Designing a nanobody against a MarR family transcriptional regulator

Our target is a MarR family transcriptional regulator from Bacillota: MGAGTSAEEFFLKSINVESIFEFVERTDYLFLYSIKECVEKSDCHEGVYLSEVAEYMKLSIPETSKMVKSLENKGYIIWKLDEKKERTYLVLTNKAIELSNCQKEKMIEAYEKIISNIQEDDLEVTRCTLRKIRQLMEEIK

Our starting nanobody, numbered sequentially along the chain: EVQLVESGGGVVQPGGSLRLSCVASRIDVEYFPFAWYRQTPGNQRDWLATIFSESNIKYADSVKGRFTVSRDNAKNTVYLQMNSLRPEDTALYYCRDQDLDYWGQGTLVTVSS

Here is the predicted structure of the unmutated complex.
Amino acid sequence: MGAGTSAEEFFLKSINVESIFEFVERTDYLFLYSIKECVEKSDCHEGVYLSEVAEYMKLSIPETSKMVKSLENKGYIIWKLDEKKERTYLVLTNKAIELSNCQKEKMIEAYEKIISNIQEDDLEVTRCTLRKIRQLMEEIK
Amino acid sequence: EVQLVESGGGVVQPGGSLRLSCVASRIDVEYFPFAWYRQTPGNQRDWLATIFSESNIKYADSVKGRFTVSRDNAKNTVYLQMNSLRPEDTALYYCRDQDLDYWGQGTLVTVSS
Repeated sequence: MGAGTSAEEFFLKSINVESIFEFVERTDYLFLYSIKECVEKSDCHEGVYLSEVAEYMKLSIPETSKMVKSLENKGYIIWKLDEKKERTYLVLTNKAIELSNCQKEKMIEAYEKIISNIQEDDLEVTRCTLRKIRQLMEEIK
Repeated sequence: EVQLVESGGGVVQPGGSLRLSCVASRIDVEYFPFAWYRQTPGNQRDWLATIFSESNIKYADSVKGRFTVSRDNAKNTVYLQMNSLRPEDTALYYCRDQDLDYWGQGTLVTVSS
């Protein structure tokens, strides 16, 4: 258990993930990805309510509103008002979508370059081990 | 609990000006869209304006050019500056956190000669 945790920490430190985040800072990318997932599941047809983002991310309303304000200041998200002028909701800007897509493509390129230098047998063992770990985690729940 | 308290209403002559204040408690006005509404007896509340940020404010056509919304984050207060007031602006004015759906109690504005 401790050796696995230490190996995971070493692995994450050995991969300079910050150098891959050329178009969007890592923290912002994670927030935008989560908001995009919320929009797809939202009762709001073109966007998402702040409360839905808070619930999805397991954050308090104040924490979520501060995060949203930060993203708004960067031009990644905007508030909108519904047609009846009753509720507000959040929408990702085209800027955020375009930069996130460019960032996703960069990450895929980096992943494929890494994978192409690893033997398939080693990759298959890794996939099986991760699958097993995932199954065991679900059983603990 | 979140509280919104409007003030600044009163009696004013046509063409006059008033500034309404909405002081918020237990919620920071900086992080939420806030709106002003008004209501006359027997009618539904009319939306007047929403402030999302200092650079993103929407107004109803009926008040555009006459009313201005602003806020002071240090005082946790949203303002409605009303100029060129008309008798038809007579109403009870409400402040609302338009995202979390909290309302104030309202402040009365009377425009009469």

Every structure and every effect on binding here is computed rather than measured.

The first trial is F52Y/R96S, in CDR2 and CDR3, and together these swaps appear to disfavor predicted binding strongly. In the starting design, our baseline, Phe52 rests against the target's Trp79, Lys80 and Thr88, while Arg96 forms a salt bridge and a backbone hydrogen bond with the target's Glu86. The variant has no reliable pose, so we cannot tell how the added hydroxyl and the lost charge share the blame.

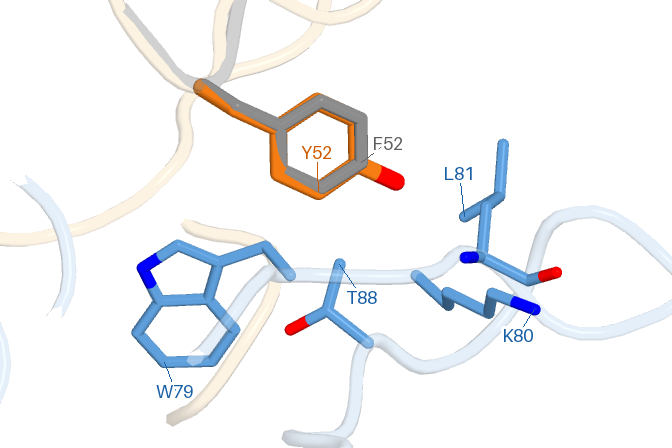
F52Y, laid onto the earlier pose near Trp79, Lys80, Leu81 and Thr88, with the old side chain gray, the new one orange and target residues blue. Each close-up shows one of several predicted models, with close polar atoms joined by dashes; the text follows the consensus of the predictions, so the two can differ.

Next comes F32I, in CDR1, which seems to do little to predicted binding. The binder's Phe32 lies against the target's Leu50, Ile61 and Ser65, whereas isoleucine meets Trp79 instead. Other contacts reshuffle, with both gains and losses. One hydrophobic contact may simply stand in for another, and we keep phenylalanine.

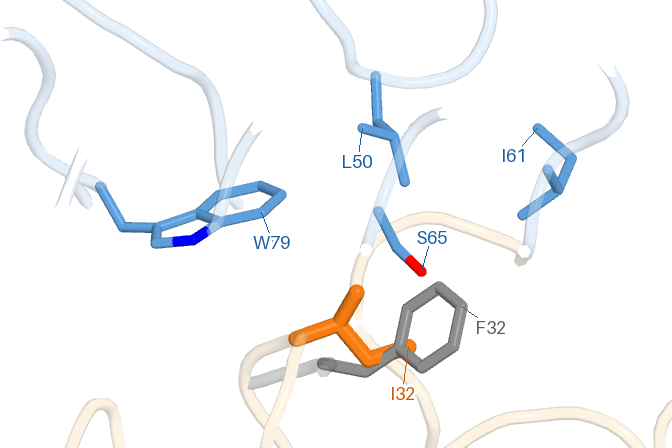
F32I, with the target's Leu50, Ile61, Ser65 and Trp79.

Now R96L, whose predicted consequence is weakened binding. Leucine has neither the charge to pair with the target's Glu86 nor a side-chain donor for its backbone, and it makes no lasting contact. This loop of the target seems to want a polar partner.

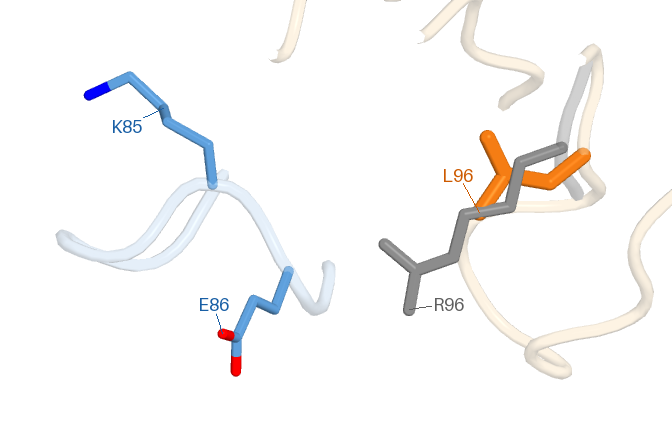
R96L, beside the target's Lys85 and Glu86.

Under R96S alone, the modelled affinity moves downward. Serine is polar but short, and it too loses touch with the target, while the binder's Asp99 gives up its hydrogen bond to the target's Thr88. So arginine's reach and charge probably matter. The drop is smaller than with F52Y/R96S, suggesting that Tyr52 added to the damage there.

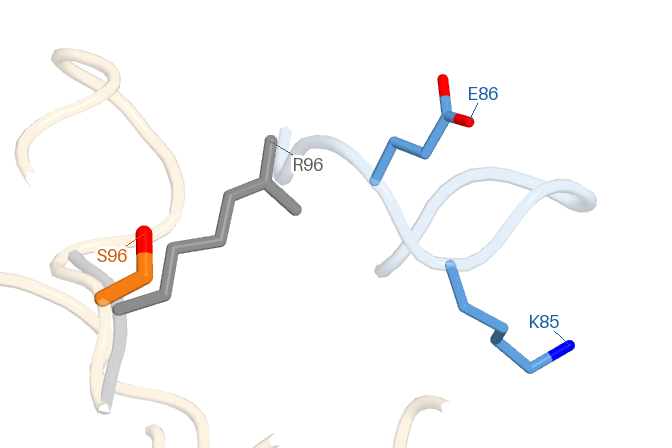
R96S, beside the target's Lys85 and Glu86.

If Y31I/D99T is made, in CDR1 and CDR3, predicted binding is poorer. Tyr31 lies along the target's helix at Ser65, Lys66 and Lys69. Isoleucine keeps only Lys69 of these, adding Val68 and a backbone hydrogen bond to Trp79. Thr99 retains aspartate's contacts with the target's Trp79 and Thr88 and adds Leu50, but the binder's Phe32 leaves Ile61. Weaker coverage of the helix might be the cost, though neither swap is tested alone.

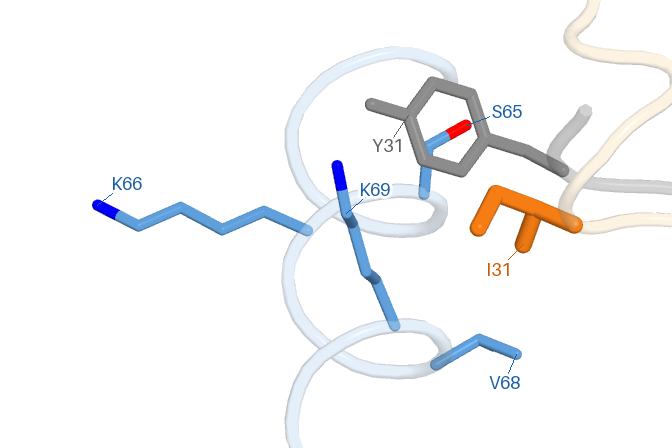
Y31I, with the target's Ser65, Lys66, Val68 and Lys69.

We assess P33N/F52L, in CDR1 and CDR2, and the binder is predicted to outperform the baseline. Like proline, Asn33 sits against the target's Trp79 and Thr88, but its amide also hydrogen-bonds to Thr88. Leu52 keeps those same two partners and lets go of Lys80. The new bond or the smaller hydrophobic side chain could each suit this stretch of strand, and we cannot divide the credit. Both swaps enter the baseline.

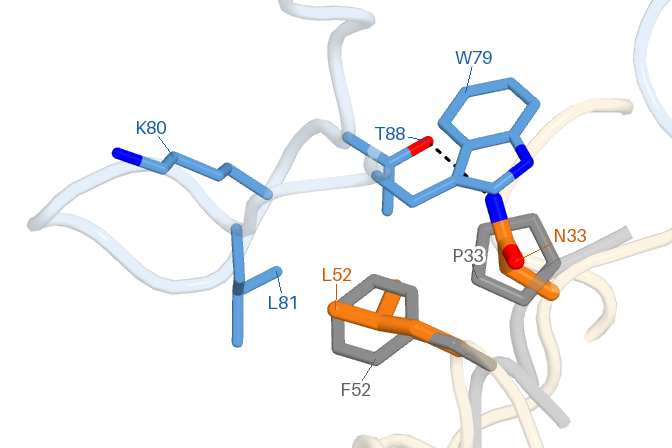
P33N/F52L, with the target's Trp79, Lys80, Leu81 and Thr88.

Taken on its own, Y31W appears to disfavor predicted binding. Tryptophan still lies against the target's Lys66 and Lys69, but tyrosine's packing on Ser65 gives way to a backbone hydrogen bond. The larger ring may fit the helix less well, although so modest a change in contacts leaves the reason uncertain.

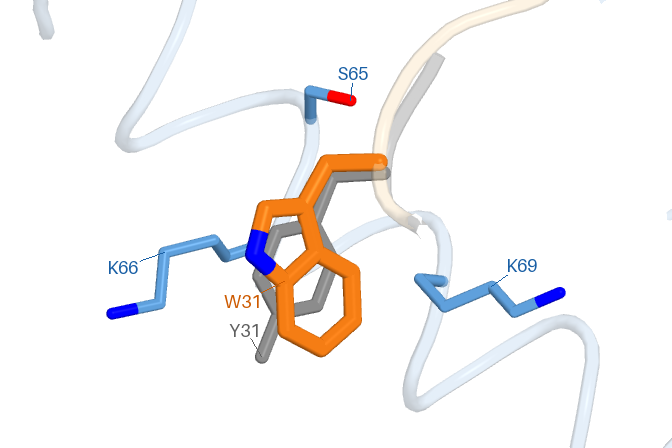
Y31W, with the target's Ser65, Lys66 and Lys69.

The N33G change seems to hurt predicted binding badly. Glycine removes the side chain that touches the target's Trp79 and bonds to Thr88, and no dependable pose emerges. It may also loosen CDR1, since glycine allows the backbone far more freedom than asparagine or proline does.

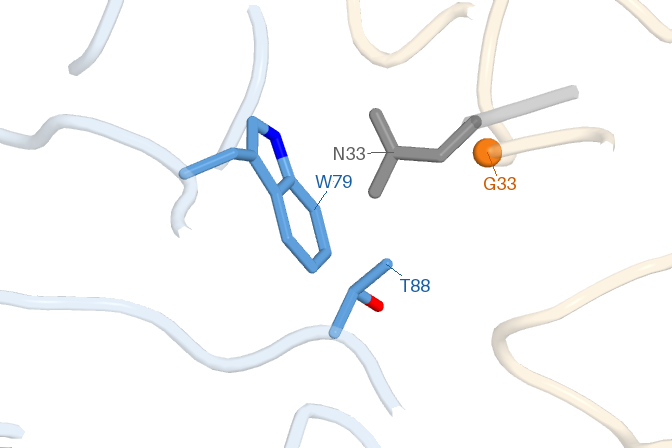
N33G, with the target's Trp79 and Thr88.

For E30D, also in CDR1, the computed consequence is weaker binding. The binder's Glu30 only grazes the target's Lys69, while the shorter aspartate forms a salt bridge with it. That sounds attractive, but next door Tyr31 loses its packing on the target's Ser65. Perhaps a charge pair competing with water cannot repay that disturbance.

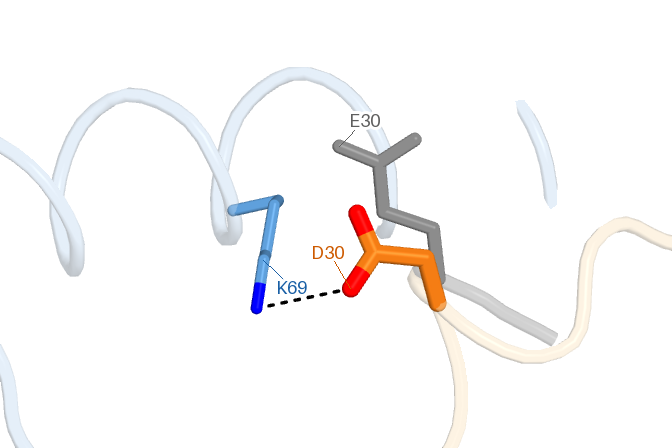
E30D, beside the target's Lys69.

Under F32W, the predicted affinity hardly moves. In this baseline Phe32 touches the target's Pro62 and Ser65, and tryptophan extends to Ile61 as well. Meanwhile the binder's Leu100 loses Ile61, and Tyr31 trades packing on Ser65 for a backbone hydrogen bond. The bigger ring seems mainly to take over a neighbor's job, so phenylalanine stays.

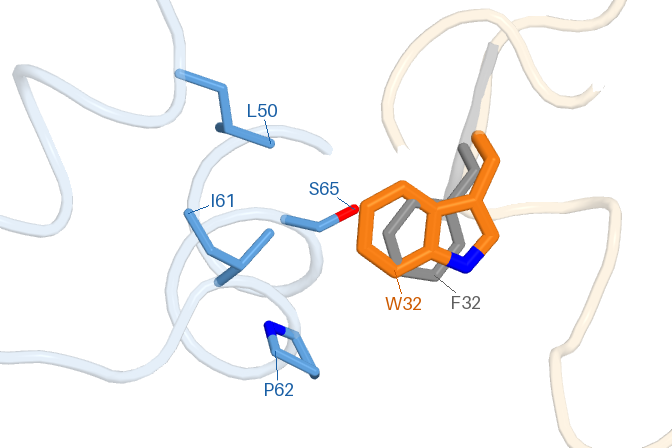
F32W, with the target's Leu50, Ile61, Pro62 and Ser65.

If Q98Y is made, in CDR3, binding is predicted to be better. Gln98 touches the target's Thr88 and hydrogen-bonds to the backbone of Lys85. Tyrosine gives up that bond here but spreads across Leu81, Glu86, Arg87 and Thr88. In the binder's framework, Tyr37 moves its hydrogen bond from Lys85 to Glu86, and Trp47 leaves Lys85. A broad ring plausibly covers this loop and its flanking strands better than a slender amide, and we carry Tyr98 forward.

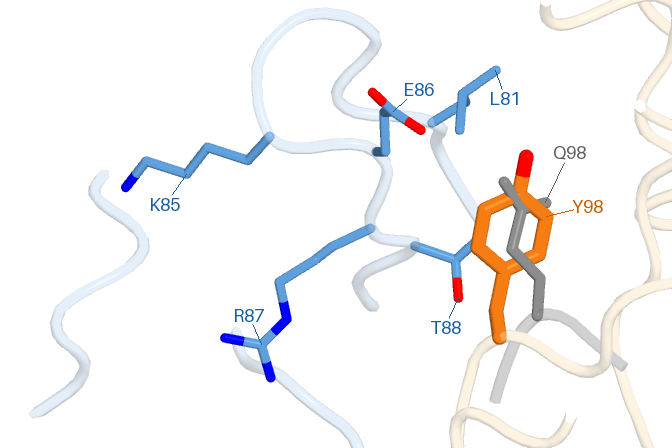
Q98Y, with the target's Leu81, Lys85, Glu86, Arg87 and Thr88.

We assess N56W/Y98K, in CDR2 and CDR3, and the binder is predicted to fall far below the baseline. Asn56 hydrogen-bonds to the backbone of the target's Trp79, and tryptophan replaces its small amide with a bulky ring. Lys98 substitutes a flexible, charged chain for the ring covering the target's loop. With no trustworthy pose, either swap could be responsible.

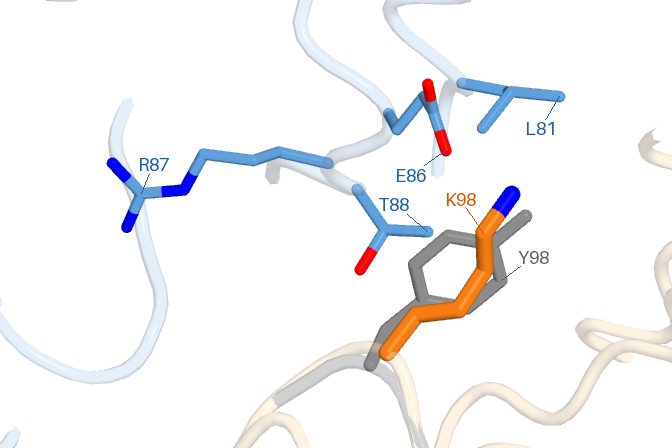
Y98K, laid onto the earlier pose near the target's Leu81, Glu86, Arg87 and Thr88.

By itself, L100W in CDR3 appears to disfavor binding in the predictions. Leucine touches the target's Ile61, and tryptophan reaches Pro62 too. However, the binder's Phe32 loses Pro62, and its Asp99 loses the hydrogen bond to Thr88. Positions 32 and 100 seem to share a small patch, where enlarging one displaces the other.

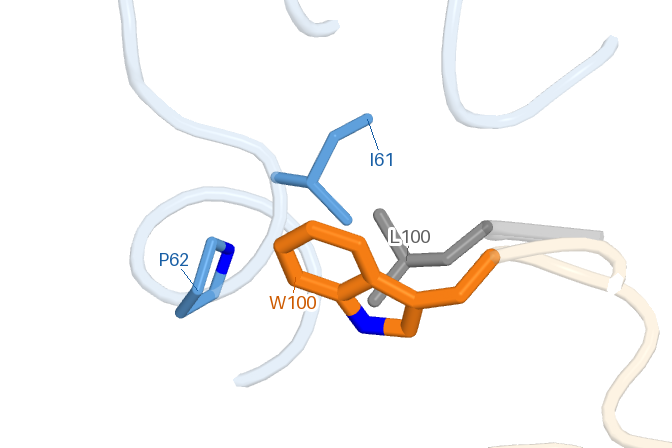
L100W, with the target's Ile61 and Pro62.

The Y98R change seems to hurt predicted binding severely. Arginine hydrogen-bonds to the target's backbone at Lys85 and Glu86 and still touches Glu86 and Thr88, but abandons Leu81 and Arg87. The binder's Tyr37 and Arg96 both lose their hydrogen bonds to Glu86. A second positive charge near Arg96 may compete for the same loop, which would also fit the result with Lys98.

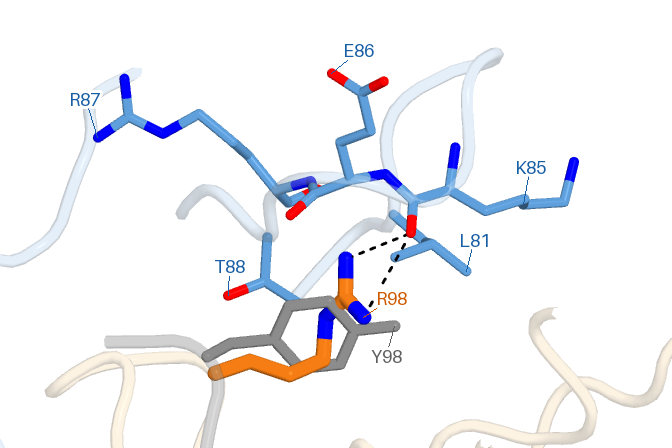
Y98R, with the target's Leu81, Lys85, Glu86, Arg87 and Thr88.

The predicted consequence of D99H is strengthened binding. Asp99 now touches the target's Leu50 and hydrogen-bonds to Thr88. Histidine keeps Leu50, adds Trp79 and bonds to Ser65 instead. The binder's Tyr37 and Trp47 return to Lys85, while Tyr31 loses its backbone bond to Ser65. A compact ring that can both pack and hydrogen-bond probably suits these hydrophobic neighbors better than a carboxylate. His99 joins the baseline.

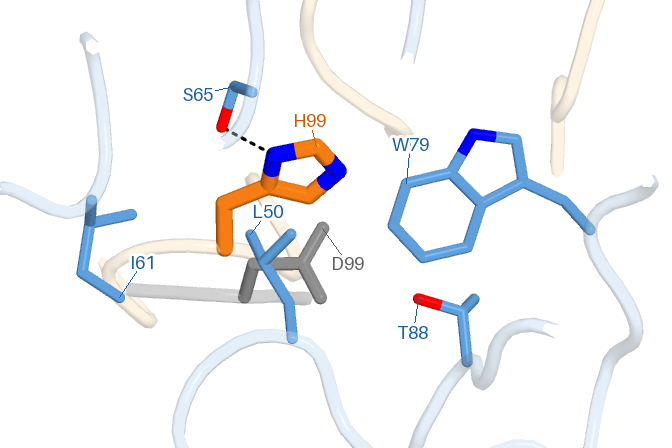
D99H, with the target's Leu50, Ile61, Ser65, Trp79 and Thr88.

Under H99Y, the expected affinity goes down. Tyrosine keeps the target's Leu50 and Trp79 and adds Ile61, but the hydrogen bond to Ser65 disappears, as does the binder's Phe32 contact with that serine. Being aromatic is apparently not enough, and histidine's size and ring nitrogens may be what count.

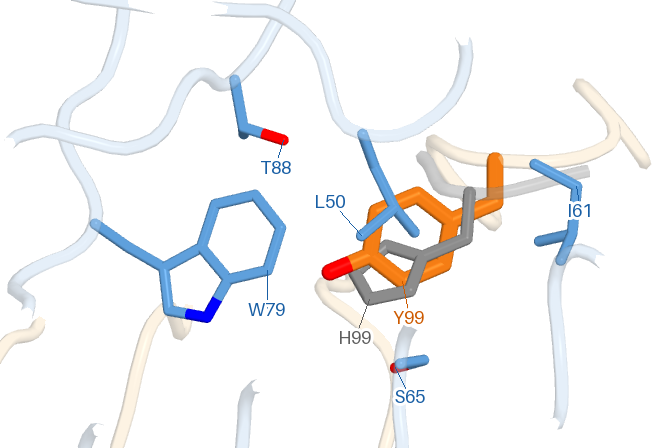
H99Y, with the target's Leu50, Ile61, Ser65, Trp79 and Thr88.

The best design, then, carries P33N/F52L/Q98Y/D99H. It is predicted to bind far better than the start, with a confidently modelled interface.

Its sequence is: EVQLVESGGGVVQPGGSLRLSCVASRIDVEYFNFAWYRQTPGNQRDWLATILSESNIKYADSVKGRFTVSRDNAKNTVYLQMNSLRPEDTALYYCRDYHLDYWGQGTLVTVSS

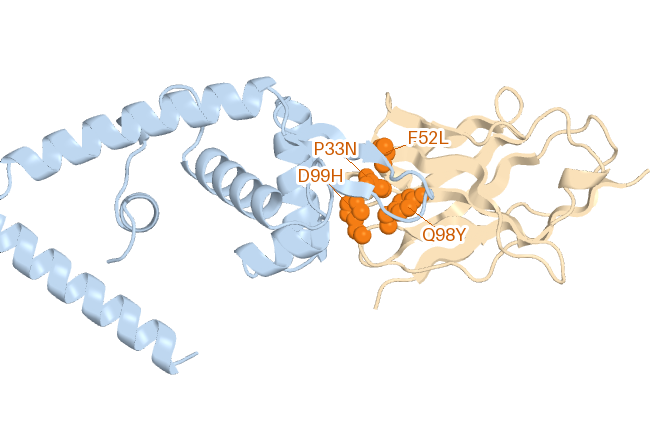
The final complex, with the target pale blue, the binder pale orange and side chains that differ from the start as orange spheres.

So what does this target want? On its strands, around Trp79 and Thr88, the predictions favor binder Asn33 for packing and hydrogen bonding, paired with a hydrophobic Leu52, while Asn56 bonds to the backbone. At its loop from Lys85 to Arg87, they favor a broad, neutral ring at binder position 98 and a long, positive donor at 96, supported by framework Tyr37 and Trp47. Between its Leu50, Ser65 and Trp79, they favor the compact, polar ring of His99.

Along the target's helix, the predictions favor keeping the binder's Glu30, Tyr31 and Leu100, while position 32 tolerates the hydrophobic alternatives tried. They argue against glycine at 33, leucine or serine at 96, positive charge at 98, and larger rings at 31, 99 or 100. Above all, they favor new contacts that leave the neighboring side chains well seated.